# Side-chain swaps in a minibinder against plant profilin

The surface this minibinder covers on profilin, an actin-binding protein from flowering plants, spans several helices and a neighboring strand. Tryptophans, alanines and a valine give the helices a greasy face, with charged side chains nearby.

Target sequence: MSNDILDTQKGDLAWASYALLRNTNSMSVIIAVNDVICVRGYWNTPEDKDASKDHLLNWFNSQIQKTGFFDLKDMLYFPQCSATESELGTLLPKGTLSALIQPVIRTSDPVVNFAMKNEGFILLASSVKYAYSEKDRAWIRAVANKFLHKISKDL

Starting binder, 64 residues: RWLYMGLSKGSKSKPPEERFLSFLEDILDLVLKFRDDQDSPELKKKWKEFIKDIKKQIKKLKKQ

The predicted pose of the binder on its target:
Amino acid sequence: MSNDILDTQKGDLAWASYALLRNTNSMSVIIAVNDVICVRGYWNTPEDKDASKDHLLNWFNSQIQKTGFFDLKDMLYFPQCSATESELGTLLPKGTLSALIQPVIRTSDPVVNFAMKNEGFILLASSVKYAYSEKDRAWIRAVANKFLHKISKDL
Amino acid sequence: RWLYMGLSKGSKSKPPEERFLSFLEDILDLVLKFRDDQDSPELKKKWKEFIKDIKKQIKKLKKQ
Repeated sequence: MSNDILDTQKGDLAWASYALLRNTNSMSVIIAVNDVICVRGYWNTPEDKDASKDHLLNWFNSQIQKTGFFDLKDMLYFPQCSATESELGTLLPKGTLSALIQPVIRTSDPVVNFAMKNEGFILLASSVKYAYSEKDRAWIRAVANKFLHKISKDL
Repeated sequence: RWLYMGLSKGSKSKPPEERFLSFLEDILDLVLKFRDDQDSPELKKKWKEFIKDIKKQIKKLKKQ
């Protein structure tokens, strides 16, 4: 039951991350929704040679908790990153020249205007400046919205 | 480094697969809606390969 639900959510995350890596100019992706995280693409971790998959996932979870991405109400786009001096520098892989964080925002009934809830986020990183056009950003937001009824309801 | 969580487990007969199929069809619809806006021949090739792969996966799930 919970393992079957997790396997289905891992499928959603695997295919969404694959879509994002193939259909945008991204080298790296994180999708974090409902305490499930998918990390894919090129990443620099502090200790690559000895780390188990579980250790790396715990490291990413720790870094993500420090970012405030779970408090975002709208997309953040960094068309020109300075990775070593940005507030994202510890998390972002070396060589990142632009980055984008799209929160997964559940907007409840329009009558209840305080029902905006951050269900998670998508982080994309690129080795190219200005990697995410207005159409890319619209498409990425649409991808994020598909998680609202598939992953969060199944938990 | 790559951390990939692919669809595992042959849950070949369960209702949860209909929810997963619906998600894949939604992703495919989005990619098809935006594919014609790509300028780069290399990115267009990646889109075409992705569309082929996700359609194959959708057909596989429908045969189960």

All structures and binding effects here come from evaluating computer-generated interfaces, and none is measured. Each variant is compared with the working design, the best so far. Residues belong to the binder unless marked as the target's.

## W2S, G6D and K46R

Q: Does the W2S, G6D, K46R variant bind more tightly than the starting design?

A: Yes, it is predicted to bind more tightly, and it becomes the working design. In the binder's strand, D6 forms a salt bridge with target R40, where glycine had no lasting partner. W2 lay against target G41, while the smaller S2 meets target Y42. The pose shifts, and L3 gains a backbone hydrogen bond with target W43. In the second helix, position 46 stays beside target R22. The new charge pair plausibly helps, but no single swap can take the credit.

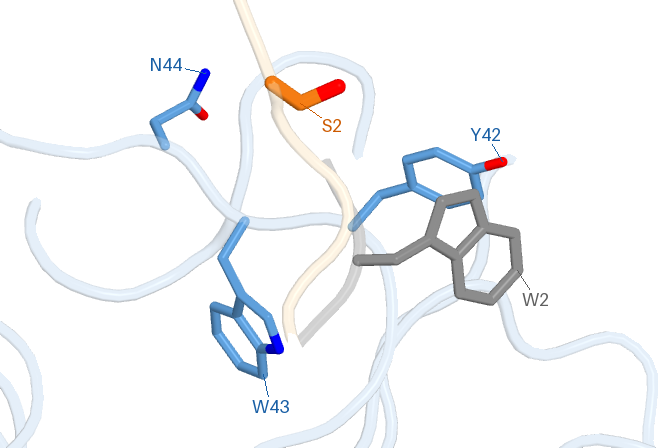
W2S near target Y42, W43 and N44, with the old binder laid onto the new pose (old side chain gray, new orange, target residues blue). Here and below, any dashes link polar atoms that lie close in one sampled model; the text follows the consensus of the predictions, so the two can differ.

## L30F

Q: Is L30F a gain-of-affinity swap?

A: No, predicted affinity drops sharply. In the first helix, L30 nestles against target A142, V143 and K146. With phenylalanine, the binder cannot be placed reliably, suggesting that the ring is too bulky here.

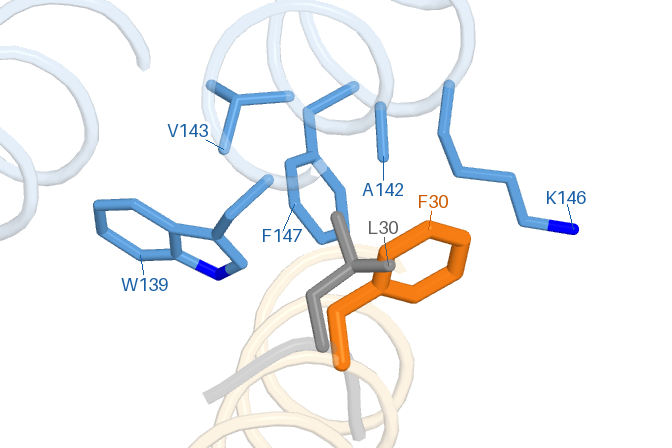
L30F among target W139, A142, V143, K146 and F147.

## M5E, F23Y and R46W

Q: Together, M5E, F23Y and R46W would impair recognition of profilin. True?

A: True, modelled recognition suffers badly, and no dependable binding arrangement emerges. Previously, strand residue M5 touched target W43, T45 and F60, first-helix F23 sat against a patch including target A16 and F147, and R46 flanked target R22. Adding charge or a hydroxyl to greasy contacts could be costly, though the three effects cannot be separated.

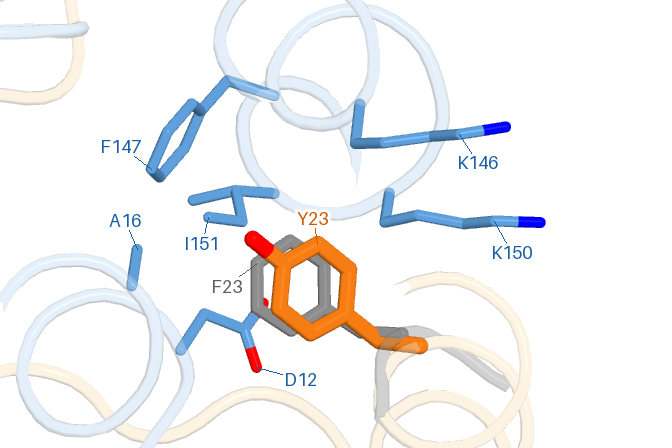
F23Y, laid onto the earlier pose, beside target D12, A16, K146, F147, K150 and I151.

## R19G and D39K

Q: Does binding rise after R19G and D39K?

A: Yes, predicted binding rises, and both loop swaps carry forward. R19 gives up salt bridges with target D12 and D154, leaving a glycine that only grazes the surface. K39 pairs with target D136, which the like-charged D39 did not engage. The pose also shifts, so charge matching, loop flexibility or both may contribute.

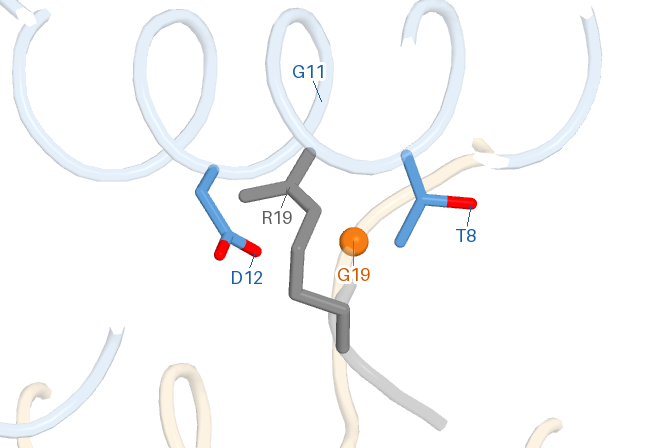
R19G near target T8, G11 and D12, with the old binder laid onto the new pose.

## K39A

Q: Does the K39A variant bind more tightly than the working design?

A: No, it is expected to bind less tightly. Short, neutral alanine loses the salt bridge to target D136. New loop contacts elsewhere do not compensate, which suggests that this charge pair matters.

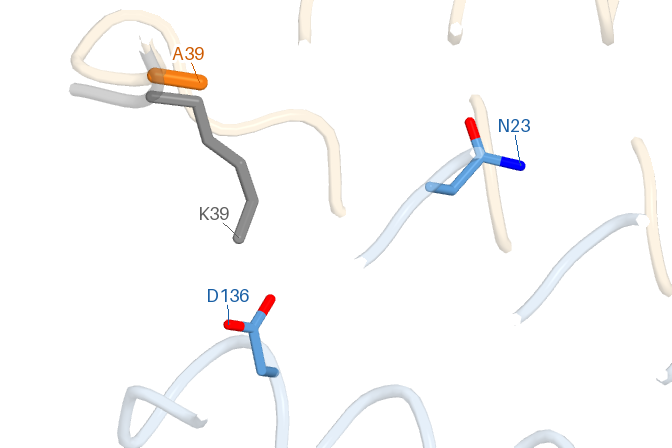
K39A with target N23 and D136.

## F20T

Q: Does F20T bring a gain in affinity?

A: Yes, computed affinity improves, and T20 joins the working design. In this loop, phenylalanine rested against target T8, D12 and K150. Threonine keeps the backbone hydrogen bond to target D12 and adds one through its hydroxyl, apparently a better match for the carboxylate. The strand may contribute too, as S2 and Y4 gain hydrogen bonds to target K10 and R40, respectively.

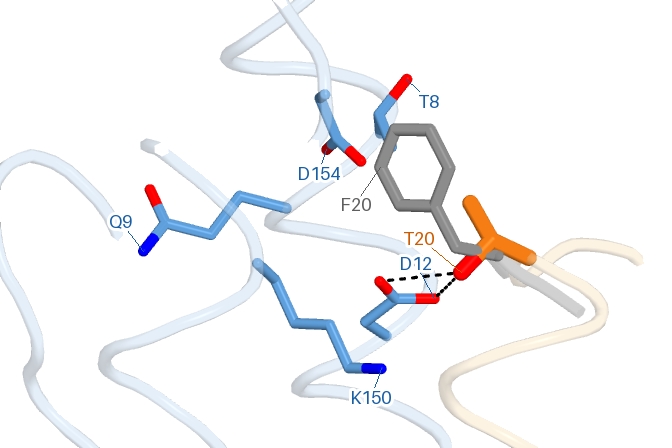
F20T among target T8, Q9, D12, K150 and D154.

## M5I

Q: M5I would impair recognition. True?

A: Not true; predicted recognition stays about steady. This strand position trades contact with target L56 for target V39, apparently an even exchange of hydrophobic partners. The working design keeps methionine.

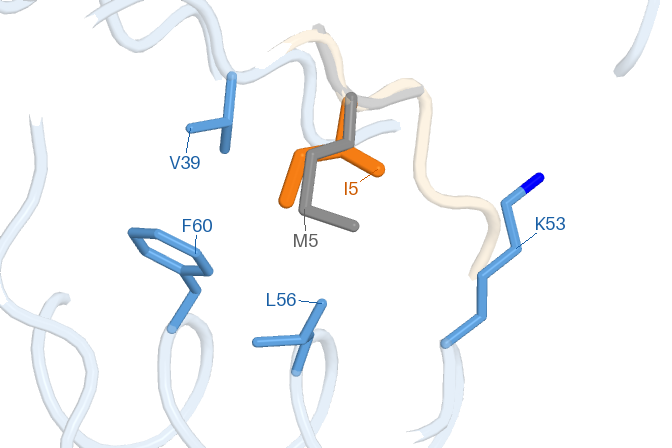
M5I beside target V39, K53, L56 and F60.

## R1V, G19Q and L24K

Q: Does binding rise with R1V, G19Q and L24K?

A: No, modelled binding falls steeply. At the binder's tip, valine still touches target I37 but loses arginine's hydrogen bonds to target N61 and the backbone of target N34. Q19 settles against target W15, which glycine only brushed. In the first helix, K24 puts a charged side chain where leucine met that same ring. Any of these could contribute.

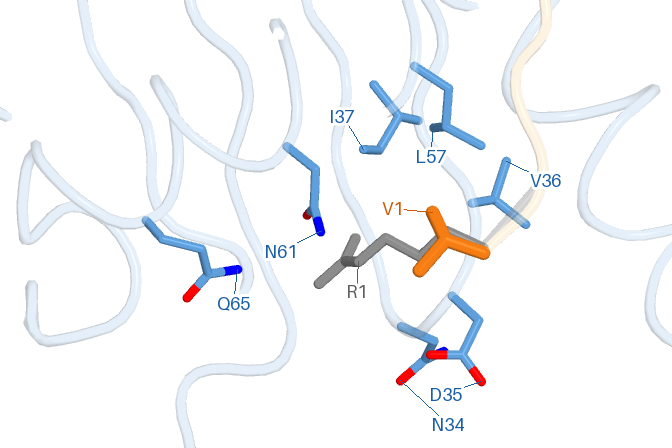
R1V near target N34, D35, I37 and N61.

## L3I

Q: Does the L3I variant hold profilin more tightly than the working design?

A: No, it is predicted to bind about as tightly, so leucine stays. Isoleucine preserves this strand position's contacts with target I37 and L57 while losing target L56. Either hydrophobic shape seems adequate.

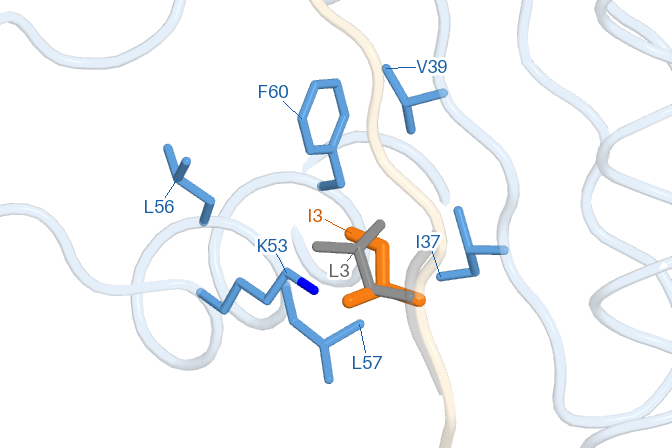
L3I among target I37, V39, L56 and L57.

## L43Y

Q: Is L43Y an affinity-raising swap?

A: No, computed affinity is essentially unchanged, and L43 remains. In the second helix, tyrosine keeps leucine's contacts with target T24 and N25 and also reaches target N23. This target loop seems to have room for a ring, but contacts gained come alongside others lost, including V31 against target W139.

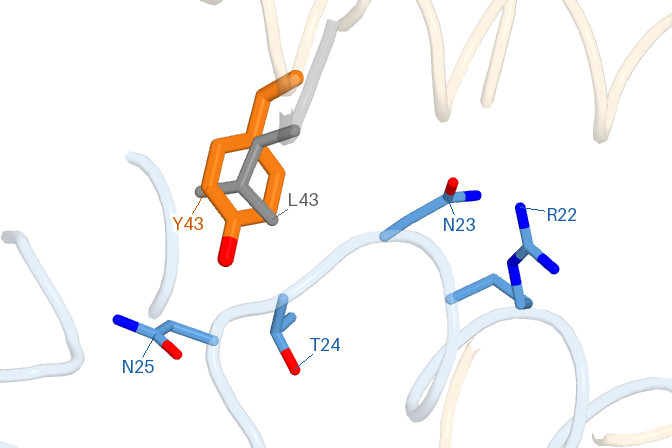
L43Y beside target R22, N23, T24 and N25.

## T20Y

Q: T20Y would impair recognition. True?

A: True, recognition is predicted to weaken. Tyrosine leans on target T8 and D12 and keeps the backbone hydrogen bond, but the side-chain bond to target D12 disappears. So do the strand hydrogen bonds that arrived with threonine. Tyrosine's hydroxyl probably sits too far out to do the same job.

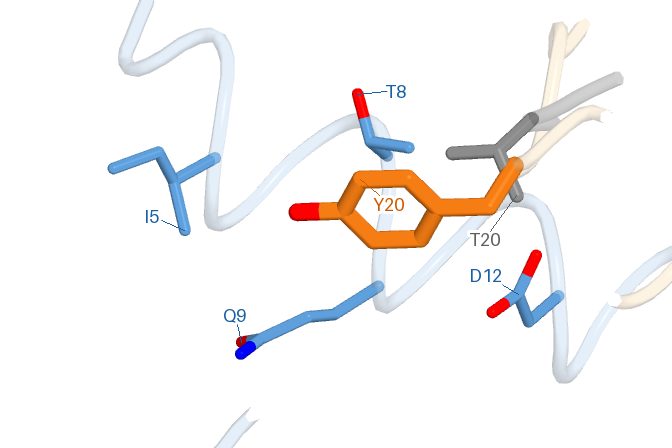
T20Y near target I5, T8, Q9 and D12.

## D6S, S11W and R35L

Q: Does binding increase after D6S, S11W and R35L?

A: No, predicted binding stays roughly flat, and none is kept. S6 replaces the salt bridge to target R40 with a hydrogen bond and retains backbone pairing with target V39 and G41. In the loops, W11 rests on target R22, which serine only skimmed, while L35 loses arginine's backbone hydrogen bond to target K135. Gains and losses may cancel.

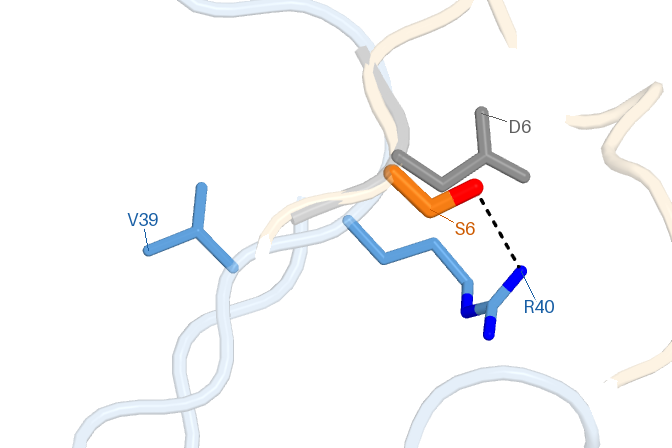
D6S with target V39 and R40.

## S2K and I54V

Q: Does the S2K, I54V variant bind more tightly than the working design?

A: No, its modelled binding is weaker. K2 gains a salt bridge to target D7 but loses serine's hydrogen bond to target K10. In the second helix, V54 still meets target W15, with a smaller side chain than isoleucine. Repulsion from target K10 or thinner coverage of the ring could be responsible.

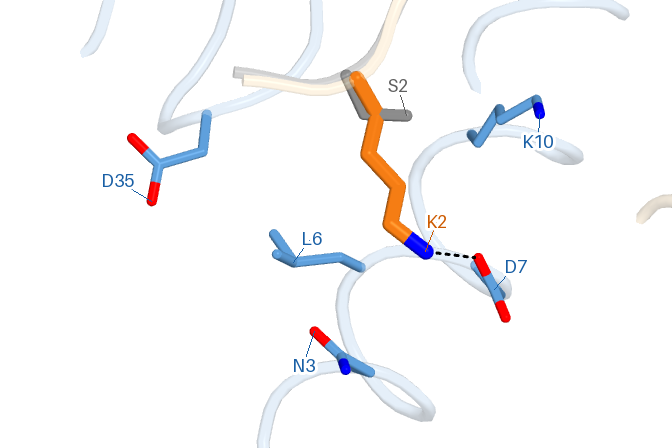
S2K near target N3, L6, D7, K10 and D35.

## R46I

Q: Is R46I a gain-of-affinity swap?

A: No, it reduces predicted affinity. R46 lies against target R22 despite their shared charge, whereas isoleucine hardly reaches target R22 and N23. The backbone of G10 also loses its hydrogen bond to target R22. Arginine's reach may be worth more than relief from repulsion.

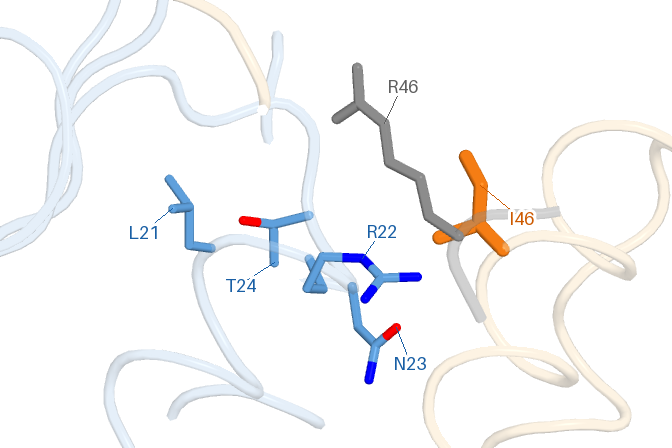
R46I beside target L21, R22, N23 and T24.

## T20D

Q: Does binding rise after T20D?

A: No, computed binding falls. Aspartate retains the backbone hydrogen bond to target D12 but loses threonine's side-chain bond and close fit. Its carboxylate cannot donate a hydrogen bond and probably repels the target's.

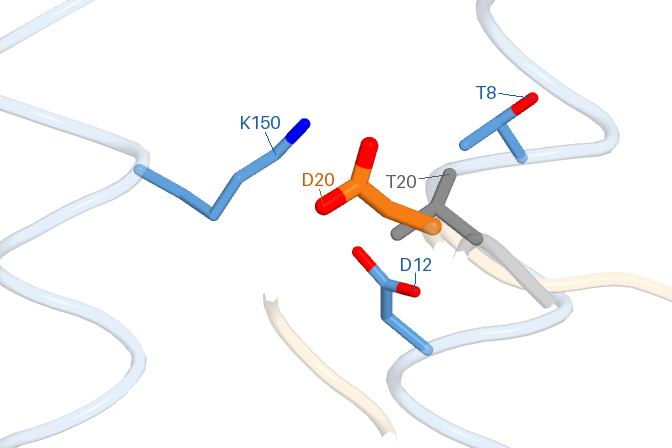
T20D with target T8, D12 and K150.

## L24K, I54F and Q57N

Q: Combining L24K, I54F and Q57N would impair recognition. True?

A: True, and the predicted loss is large. All three helical positions originally touch target W15. K24 and the bulkier F54 still do, while the shorter N57 scarcely reaches it. Both variants containing L24K fare very poorly, hinting that charge is unwelcome here, although that swap is never tested alone.

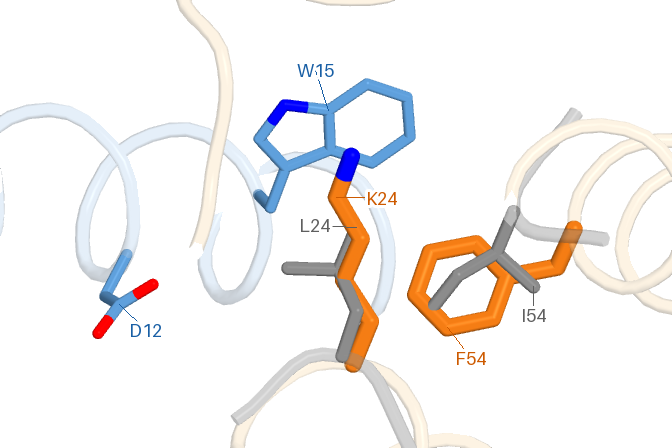
L24K and I54F near target D12 and W15.

## The top-ranked design

The best design carries W2S, G6D, R19G, F20T, D39K and K46R. It is predicted to bind far better than the start, with a confidently modelled interface.

Final sequence: RSLYMDLSKGSKSKPPEEGTLSFLEDILDLVLKFRDDQKSPELKKRWKEFIKDIKKQIKKLKKQ

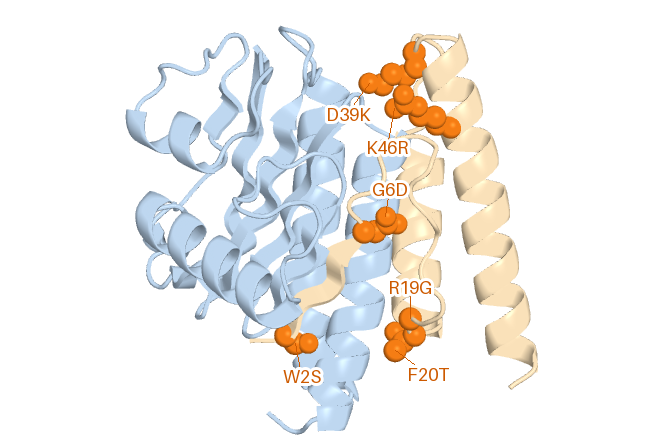
The whole final complex, with profilin pale blue, the binder pale orange and side chains that differ from the start as orange spheres.

## What profilin wants from a binder

The predictions favor hydrophobic side chains against the target's helices: F23 by target A16 and F147, L30 by target A142 and V143, V31 and F34 on target W139, and L24, F50 and I54 around target W15. Of these, only L30 is probed alone.

They also favor a strand that pairs with the backbone of target I37 and V39. It accepts leucine or isoleucine at position 3 and methionine or isoleucine at 5, with small polar residues at 2 and 6 facing target K10 and R40.

Single swaps support a short hydrogen-bond donor at 20 for target D12, a positive charge at 39 for target D136, and arginine over isoleucine at 46. The predictions argue against phenylalanine at 30, an aromatic or acidic residue at 20 and, less certainly, lysine at 24.